A minibinder against the N-terminal domain of replication initiator protein A

This site on the N-terminal domain of bacterial replication initiator protein A poses a mixed chemical problem. It presents the edge of a β-strand, whose backbone offers hydrogen bonds, beside aromatic and methionine side chains and helices rich in charged groups. A partner has to cover the nonpolar surface without leaving polar groups unsatisfied. All structures here are predictions, and every effect on binding is judged from a modelled interface rather than measured.

Target sequence: MTGLDQFSAITLEQMQTSESFFRMPWVLWEDTHYQNLVSDGKTLYGMMKNRLELSAKNGWVDEVGRVYIQFSNAEIQRYFNCSKPKAIKLKNALADYGLIYEVNQYSNADGQVANRIYVGNVMTYDAEKYKQERIERQEKAFQKRQEQHQKTPSKNILPGGQKN

Starting binder, 67 residues: EDEEIIRVIRAVLRRISRRVRRGVSLDDLPRRLYFRDADGDRLVPVPFRRVPDDDDDDYFVIRIPRL

Structure prediction before any mutation:
Amino acid sequence: MTGLDQFSAITLEQMQTSESFFRMPWVLWEDTHYQNLVSDGKTLYGMMKNRLELSAKNGWVDEVGRVYIQFSNAEIQRYFNCSKPKAIKLKNALADYGLIYEVNQYSNADGQVANRIYVGNVMTYDAEKYKQERIERQEKAFQKRQEQHQKTPSKNILPGGQKN
Amino acid sequence: EDEEIIRVIRAVLRRISRRVRRGVSLDDLPRRLYFRDADGDRLVPVPFRRVPDDDDDDYFVIRIPRL
């Protein structure tokens, strides 16, 4: 047993310890349609959207190809450290904004089972505003490139030593 | 552990939402926010960045260090 074997070296796995990434649609803050959705509602939507990857891996897909999740009120209460009425209010807000659709399920063998939650796509209601901003950004980038070319206008590009 | 990660995400999104409500442009937000961990021993950086526009696929990414 060598001294290195007794040394607690940093491993490649430790360096690759996963950093969690949380993706949020920008539109939830930029589109005026969503401006009154409280931040915890936006957070809950992001959590539900994030769970879709697990559901897809597990084959939780209905007959027309829509992926669904399960997300209980108890889970919401635990994650948000909130009352059951608050958890229900958050879920209802998402449904009211068309960001989720919850379906009750029933089994003759087991009675009511856990509900399916379908996660909706975020829609752009201020589409012309975003299109105009994109055009303006592209025009500014073009002007900066033109100004840079004009700052070095007469640099001789003729190959002085080439062909020589 | 999951609950602590969600607590940090909630705090970040609450700060972003408050600044946007006050009229701060999303492009003017800082590239990271700092939160003190549960023990109070260190500031945890939470990077925040806009990913390039692809129609309605604009989003931002929050990197959450392991707590």

The binder's first helix lies across the target's Phe22, Met24, Trp29, Thr43, Met47 and Tyr79. Its fourth strand pairs with the target's strand through backbone hydrogen bonds from Phe60 to Met24 and from Ile62 to Phe22. Each step modifies the working design, the best so far, and is compared with it.

The first step combines D56L and F60I, and predicted affinity is about unchanged. In the binder's strand, Ile60 keeps the backbone bond to the target's Met24 and still touches Trp26 and Trp29, but no longer packs against Met24. Leu56, in a loop, finds the target's Lys131, while the binder's Val20 and Leu26 lose touch with Trp29. Gains and losses may cancel, and the starting design stays.

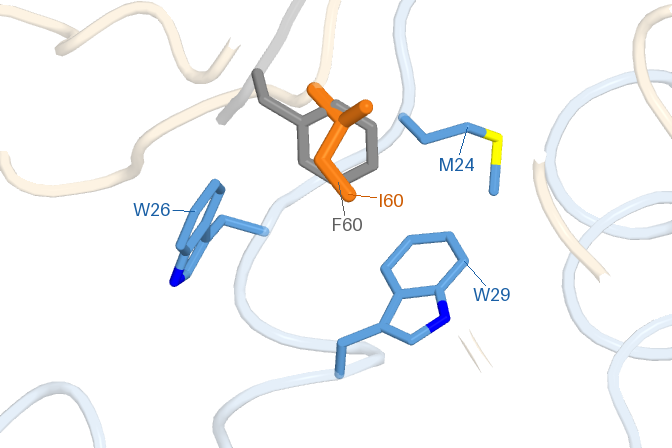
F60I beside the target's Met24, Trp26 and Trp29, with the old side chain gray, the new one orange and target residues blue. Here and below, any dashes link polar atoms that lie close in one sampled model; the description keeps to bonds found in a majority of the models.

With R10M, V20Y and R66S, the binder ranks far worse and cannot be placed reliably. Its helical Arg10 had formed a salt bridge with the target's Asp40 and a hydrogen bond to the Phe80 backbone, neither of which methionine can replace. Tyrosine may also crowd the spot where Val20 met the target's Trp29. The binder's Arg66 had only grazed the target, though the three effects cannot be separated.

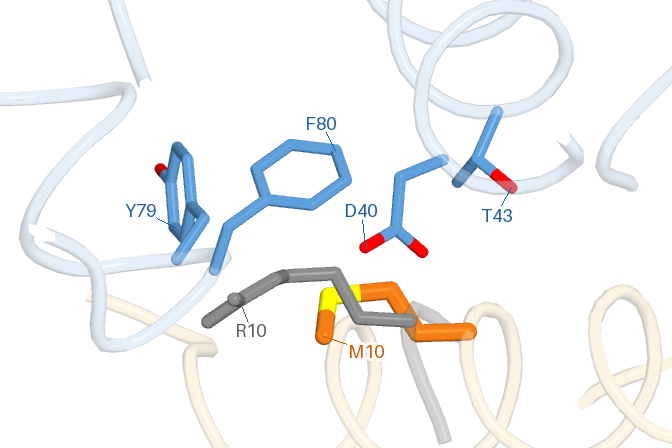
R10M with the target's Asp40, Thr43, Tyr79 and Phe80.

I16S together with D58E is expected to hurt badly, and no dependable binding mode emerges. The binder's Ile16 had rested on the target's Trp29, where a small polar serine would give little cover. Its loop residue Asp58 had packed on the target's Trp26 and bonded to it backbone to backbone. Glutamate keeps the charge but is longer, and either substitution could be responsible.

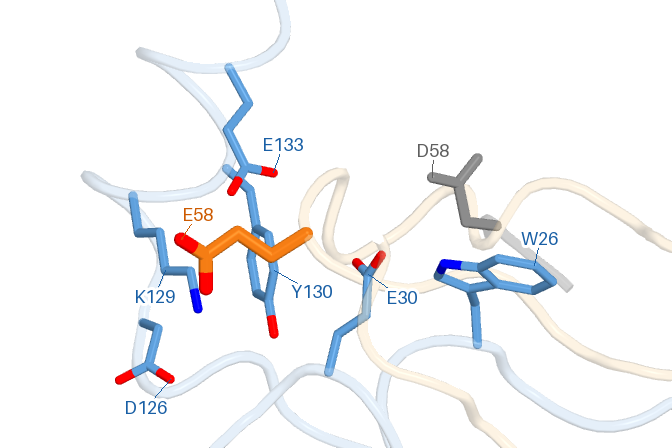
D58E, overlaid on the earlier pose, near the target's Trp26, Tyr130 and Glu133.

S17D ranks about level with the working design. On the binder's helix, aspartate preserves serine's hydrogen bond to the target's Trp29, packs on Trp29 and Ser39, and adds a salt bridge to Lys42. The cost of taking water away from a carboxylate may offset the new pairing. The substitution is not retained.

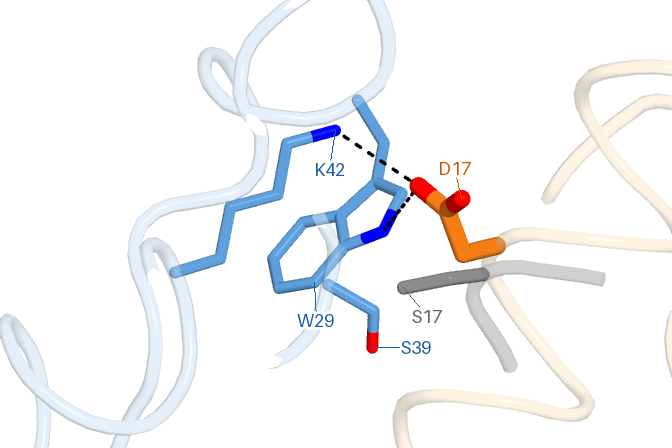
S17D with the target's Trp29, Ser39 and Lys42.

Predicted affinity increases with L26M, R50L and I64V. The binder's Arg50, in its third strand, had packed on the target's Trp26 but lay close to the like charge of Arg137. Leucine makes no lasting contact and plausibly relieves that repulsion. The binder's Met26 still touches Trp26 but leaves Trp29, and Val64 gives up the contacts with the target's Ser20. Elsewhere, the binder's Asp53 gains a salt bridge to Arg23 and its Asp57 a backbone hydrogen bond to Arg134. No single substitution can take the credit, and all three enter the working design.

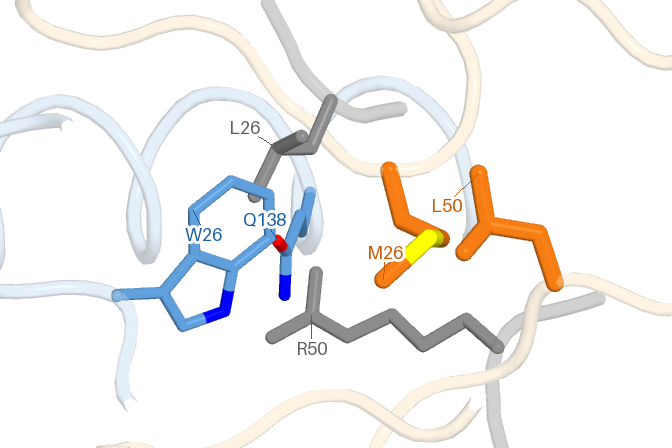
L26M and R50L near the target's Trp26 and Gln138, with the old binder overlaid on the new pose.

L13W alone brings a large decrease in predicted affinity, leaving the binder without a credible placement. Leu13 points from the binder's helix into the space among the target's Met24, Trp29 and Thr43. Tryptophan is also hydrophobic, but its rigid double ring is probably too big to fit there.

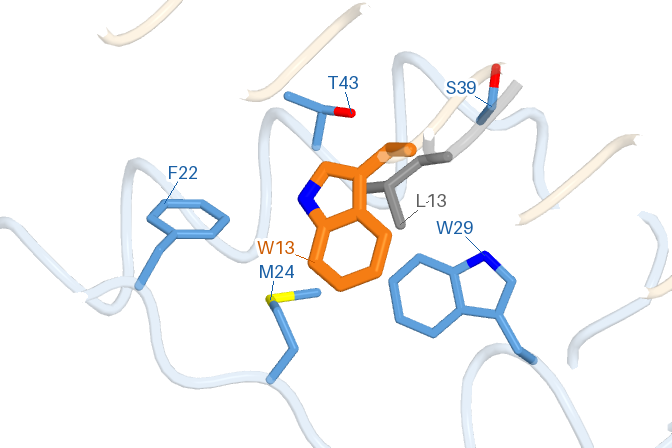
L13W among the target's Phe22, Met24, Trp29, Ser39 and Thr43.

The combination of E3D, S25Y and I62V ranks much worse. The shorter Asp3 on the binder's helix keeps its salt bridge to the target's Arg78 but no longer reaches Tyr79. Its loop residue Tyr25 settles against the target's Arg137, which serine had hardly reached, and Val62 keeps the strand bond to Phe22. The binder's Asp57 loses its bond to Arg134. These modest changes do not readily explain so large a drop.

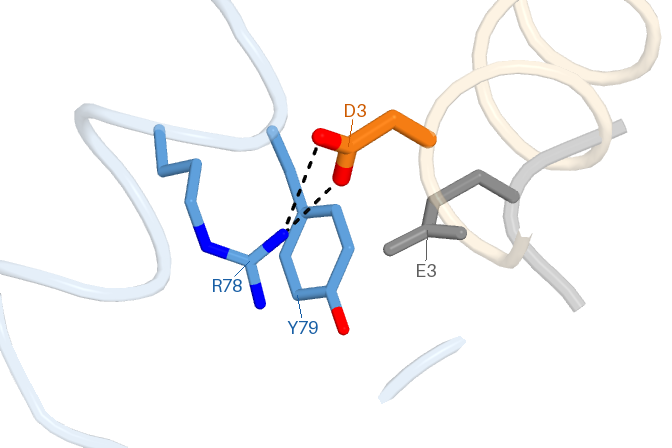
E3D with the target's Arg78 and Tyr79.

Pairing E3D with F60G is expected to hurt greatly, and the binder shifts on the target. Its Asp3 holds only the salt bridge to Arg78. Gly60 retains the backbone bond to the target's Met24, but all the ring's packing on Met24, Trp26 and Trp29 is gone. Glycine probably leaves a cavity and loosens the strand, although E3D may share the blame.

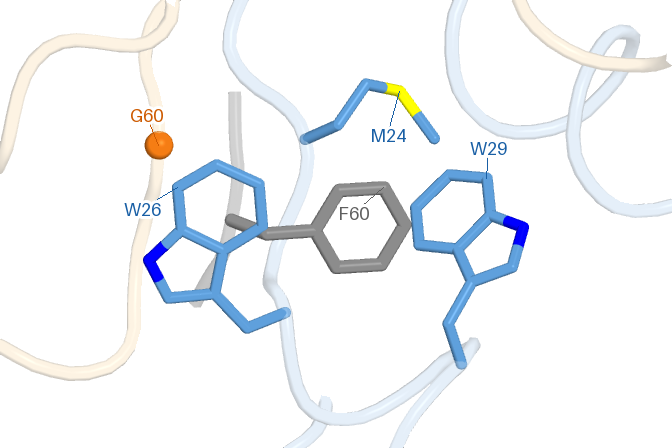
F60G with the target's Met24, Trp26 and Trp29.

Y59L ranks worse. In the binder's pairing strand, leucine touches the target's Arg23, Met24 and Pro25 as tyrosine did, and even gains a backbone hydrogen bond to Trp26. However, the binder's Asp53 and Val61 stop packing against Arg23. A flat aromatic ring may support that arginine and its surroundings better than a branched aliphatic group, so Tyr59 stays.

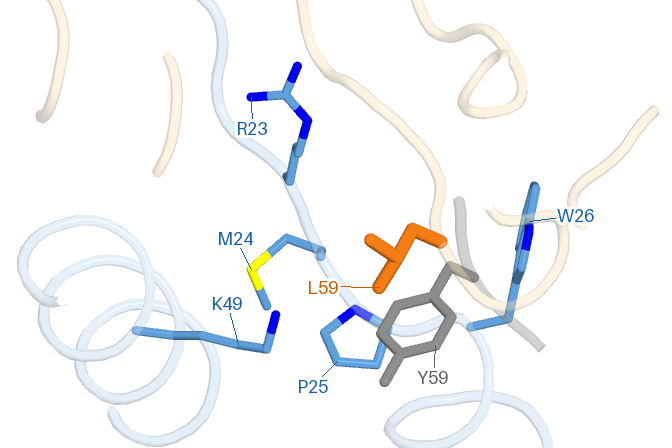
Y59L with the target's Arg23, Met24, Pro25, Trp26 and Lys49.

Predicted affinity decreases sharply with V24E, Y59E and F60L, and the binder changes position. Its Glu59 forms a salt bridge with the target's Arg23 but abandons Met24 and Pro25, while Asp53 loses its own bridge to that arginine. One ion pair has simply replaced another. The binder's Leu60 keeps its backbone bond but packs only on Trp29, and its loop position 24 has no stable contact before or after. Lost packing along the strand is the likeliest cause.

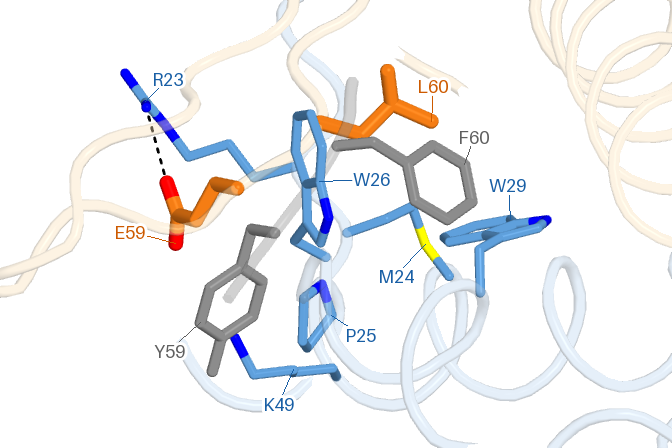
F60L and Y59E with the target's Arg23, Met24, Pro25, Trp26, Trp29 and Lys49.

D57E with P65S is expected to hurt. The binder's longer Glu57 keeps the backbone bond to the target's Arg134 and trades packing on Ile135 for packing and a salt bridge with Lys131. The binder moves, and its Val61 loses contact with Arg23. Position 65 has no steady contact in either form, but removing proline could loosen the binder's tail. The new ion pair does not make up for whatever is lost.

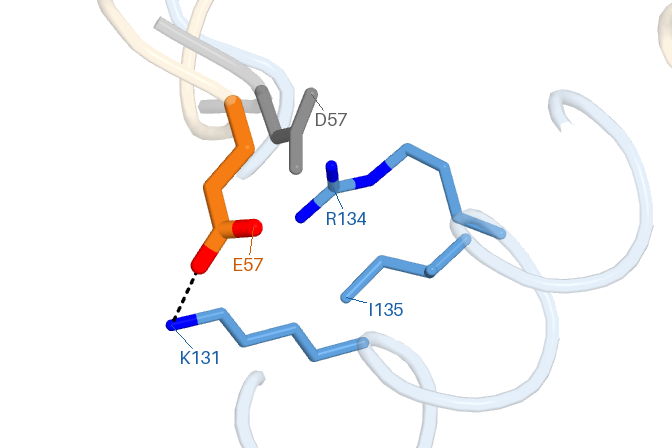
D57E with the target's Lys131, Arg134 and Ile135.

A step with M26T, L29W and I62W ranks far worse and yields no trustworthy complex. The binder's Met26 had packed on the target's Trp26, which threonine may be too short to reach. Tryptophan adds considerable bulk both at Ile62, which pairs with the target's Phe22, and at the binder's Leu29, a loop residue with no regular target contact. Crowding at the interface or within the binder could explain the result.

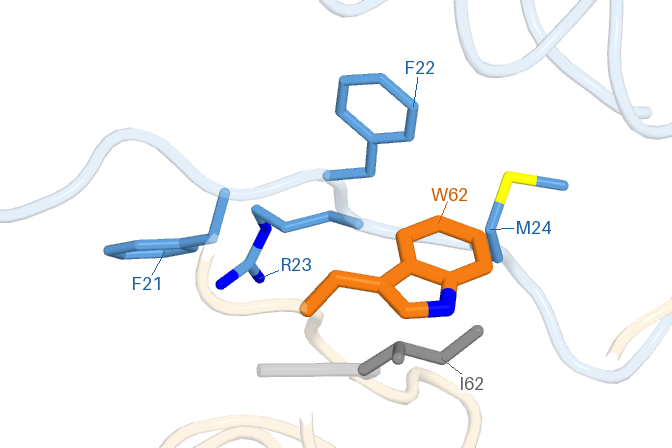
I62W with the target's Phe21, Phe22, Arg23 and Met24.

L29A, I62P and R66E together cause a steep decrease in predicted affinity, with no reliable docking arrangement. Of these binder residues, only Ile62 had a steady target contact, its backbone bond with Phe22. Proline lacks an amide hydrogen and fits poorly within a β-strand, making it the natural suspect. Shrinking Leu29 could also disturb the binder's fold.

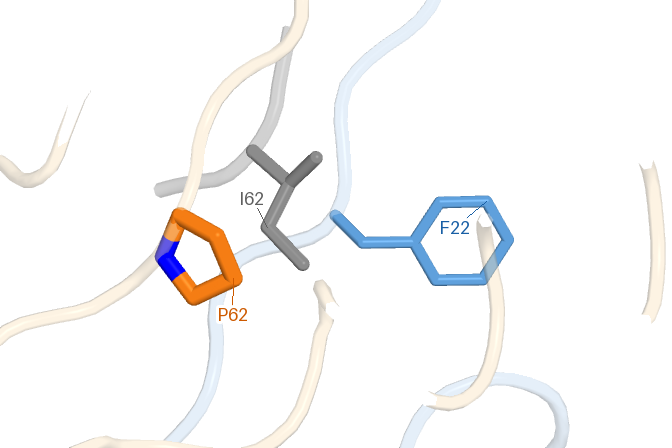
I62P, overlaid on the earlier pose, beside the target's Phe22.

I5V and I16V, each removing a carbon from a side chain on the binder's helix, are expected to help. Val5 packs on the target's Ser20, where isoleucine had only brushed Phe22, and Val16 maintains the contact with Trp29. Farther away, the binder's Asp57 exchanges its backbone bond to Arg134 for bonds to Arg137 and Gln138, and its Asp58 bonds to Tyr130. Smaller side chains that remain nonpolar may let the binder seat better. Their separate contributions are unknown, and both are carried forward.

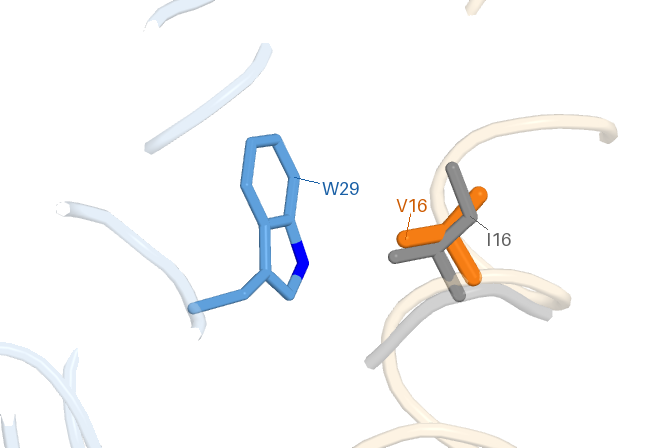
I16V beside the target's Trp29.

F60W on its own ranks far worse. The binder's Trp60 keeps the backbone bond and touches the target's Met24, Trp26 and Trp29, just as phenylalanine did. The losses lie elsewhere: the binder's Leu13 and Arg14 lose backbone hydrogen bonds to Ser39, and its Asp27 leaves Lys140. The larger ring may push neighboring parts of the binder out of position.

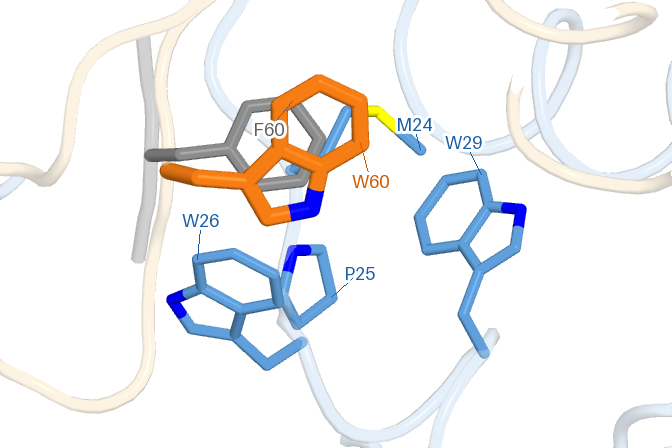
F60W with the target's Met24, Pro25, Trp26 and Trp29.

A38S leaves predicted affinity essentially where it was. This binder loop position makes no consistent target contact as alanine or serine, so the hydroxyl has no evident partner there. The binder's Val61 and Arg63 lose packing on the target's Phe21 and Glu19 at little apparent cost. Ala38 stays.

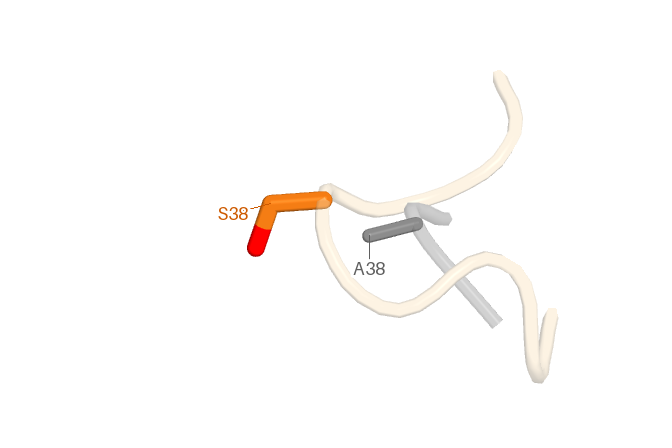
A38S, with no target residue near enough to be drawn.

D2M, I6M and F60L are expected to hurt substantially as a set. Near the binder's N-terminus, Met2 packs on the target's Tyr79, and Met6 keeps isoleucine's contacts with Met47 and Tyr79. Leu60 retains its backbone bond but loses its packing on Met24, Trp26 and Trp29. The binder shifts, and its Asp57 loses a salt bridge to Arg134. Leucine may fill this site poorly, but it is never tested alone, and the similarly sized isoleucine was tolerated alongside D56L.

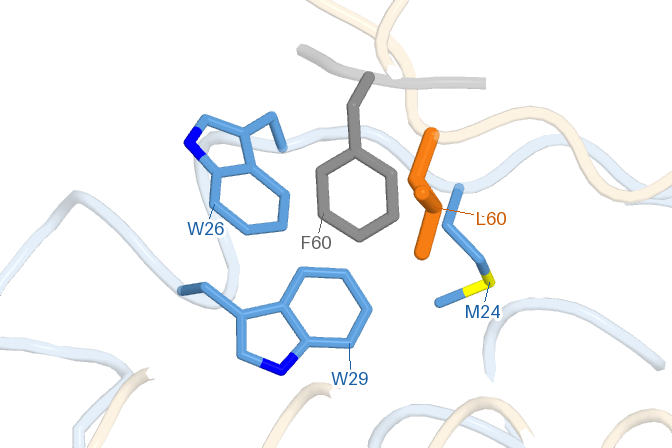
F60L with the target's Met24, Trp26 and Trp29, the old binder overlaid on the new pose.

With V24E alone, predicted affinity increases. The binder's Val24 had no steady target contact, and glutamate only skims the target's Lys140. The surrounding loop engages differently, however: the binder's Gly23 forms a backbone hydrogen bond to Lys140, Asp27 moves from Lys140 to Lys144, and Asp28 forms a salt bridge with Lys144. The binder's Leu13 and Tyr59 lose backbone bonds to Ser39 and Trp26. Extra negative charge plausibly draws the loop toward this basic helix, and the substitution is kept. The result also suggests that Y59E or F60L drove the earlier decline that included V24E, though the background differed.

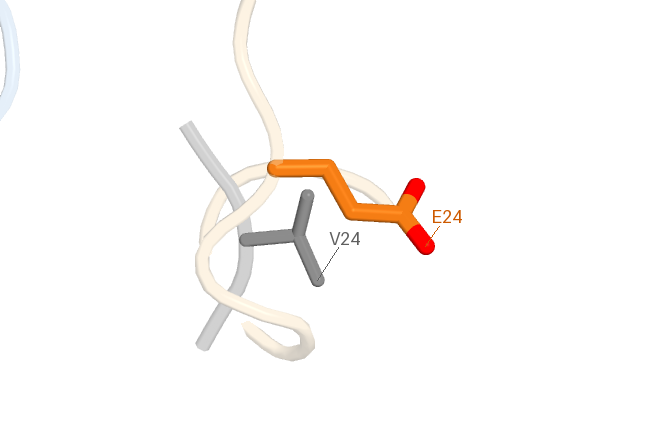
V24E, with no target residue within drawing range.

The best design overall carries I5V, I16V, V24E, L26M, R50L and I64V. It ranks far better than the start, and its interface is predicted with confidence.

Final sequence: EDEEVIRVIRAVLRRVSRRVRRGESMDDLPRRLYFRDADGDRLVPVPFRLVPDDDDDDYFVIRVPRL

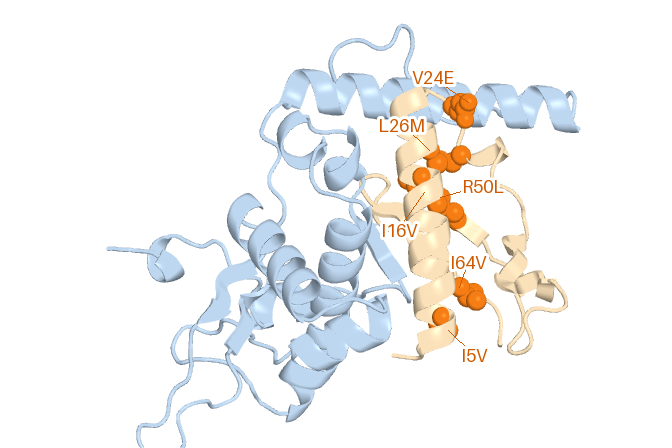
The final complex, with the target pale blue, the binder pale orange and side chains that differ from the start as orange spheres.

For this target, the predictions favor a binder that pairs a strand with Phe22 and Met24 and covers the neighboring nonpolar surface with side chains of the right size. On the binder, that means Phe60 against the target's Met24, Trp26 and Trp29, an aromatic Tyr59 over Arg23 and Pro25, and a strand-forming Ile62. The binder's helix is best served by Leu13, compact nonpolar residues at 5, 16 and 20, and Ile6 against the target's Met47 and Tyr79.

Around this core, the favored designs match charges. The binder's Glu3 meets the target's Arg78, Arg10 meets Asp40, and Asp53 meets Arg23. Acidic binder loops, at 24, 27 and 28 and at 57 and 58, face the target's basic surface from Arg134 to Lys144, and binder position 50 is neutral.

The predictions argue most clearly against tryptophan at binder positions 13 and 60 and leucine at 59. On the weaker evidence of combined substitutions, they also disfavor glycine or leucine at 60, proline at 62, serine at 16, a shorter acid at 3, removal of Arg10, and positive charge near the target's Arg137. An added salt bridge does not by itself promise better predicted binding, especially when packing is given up for it.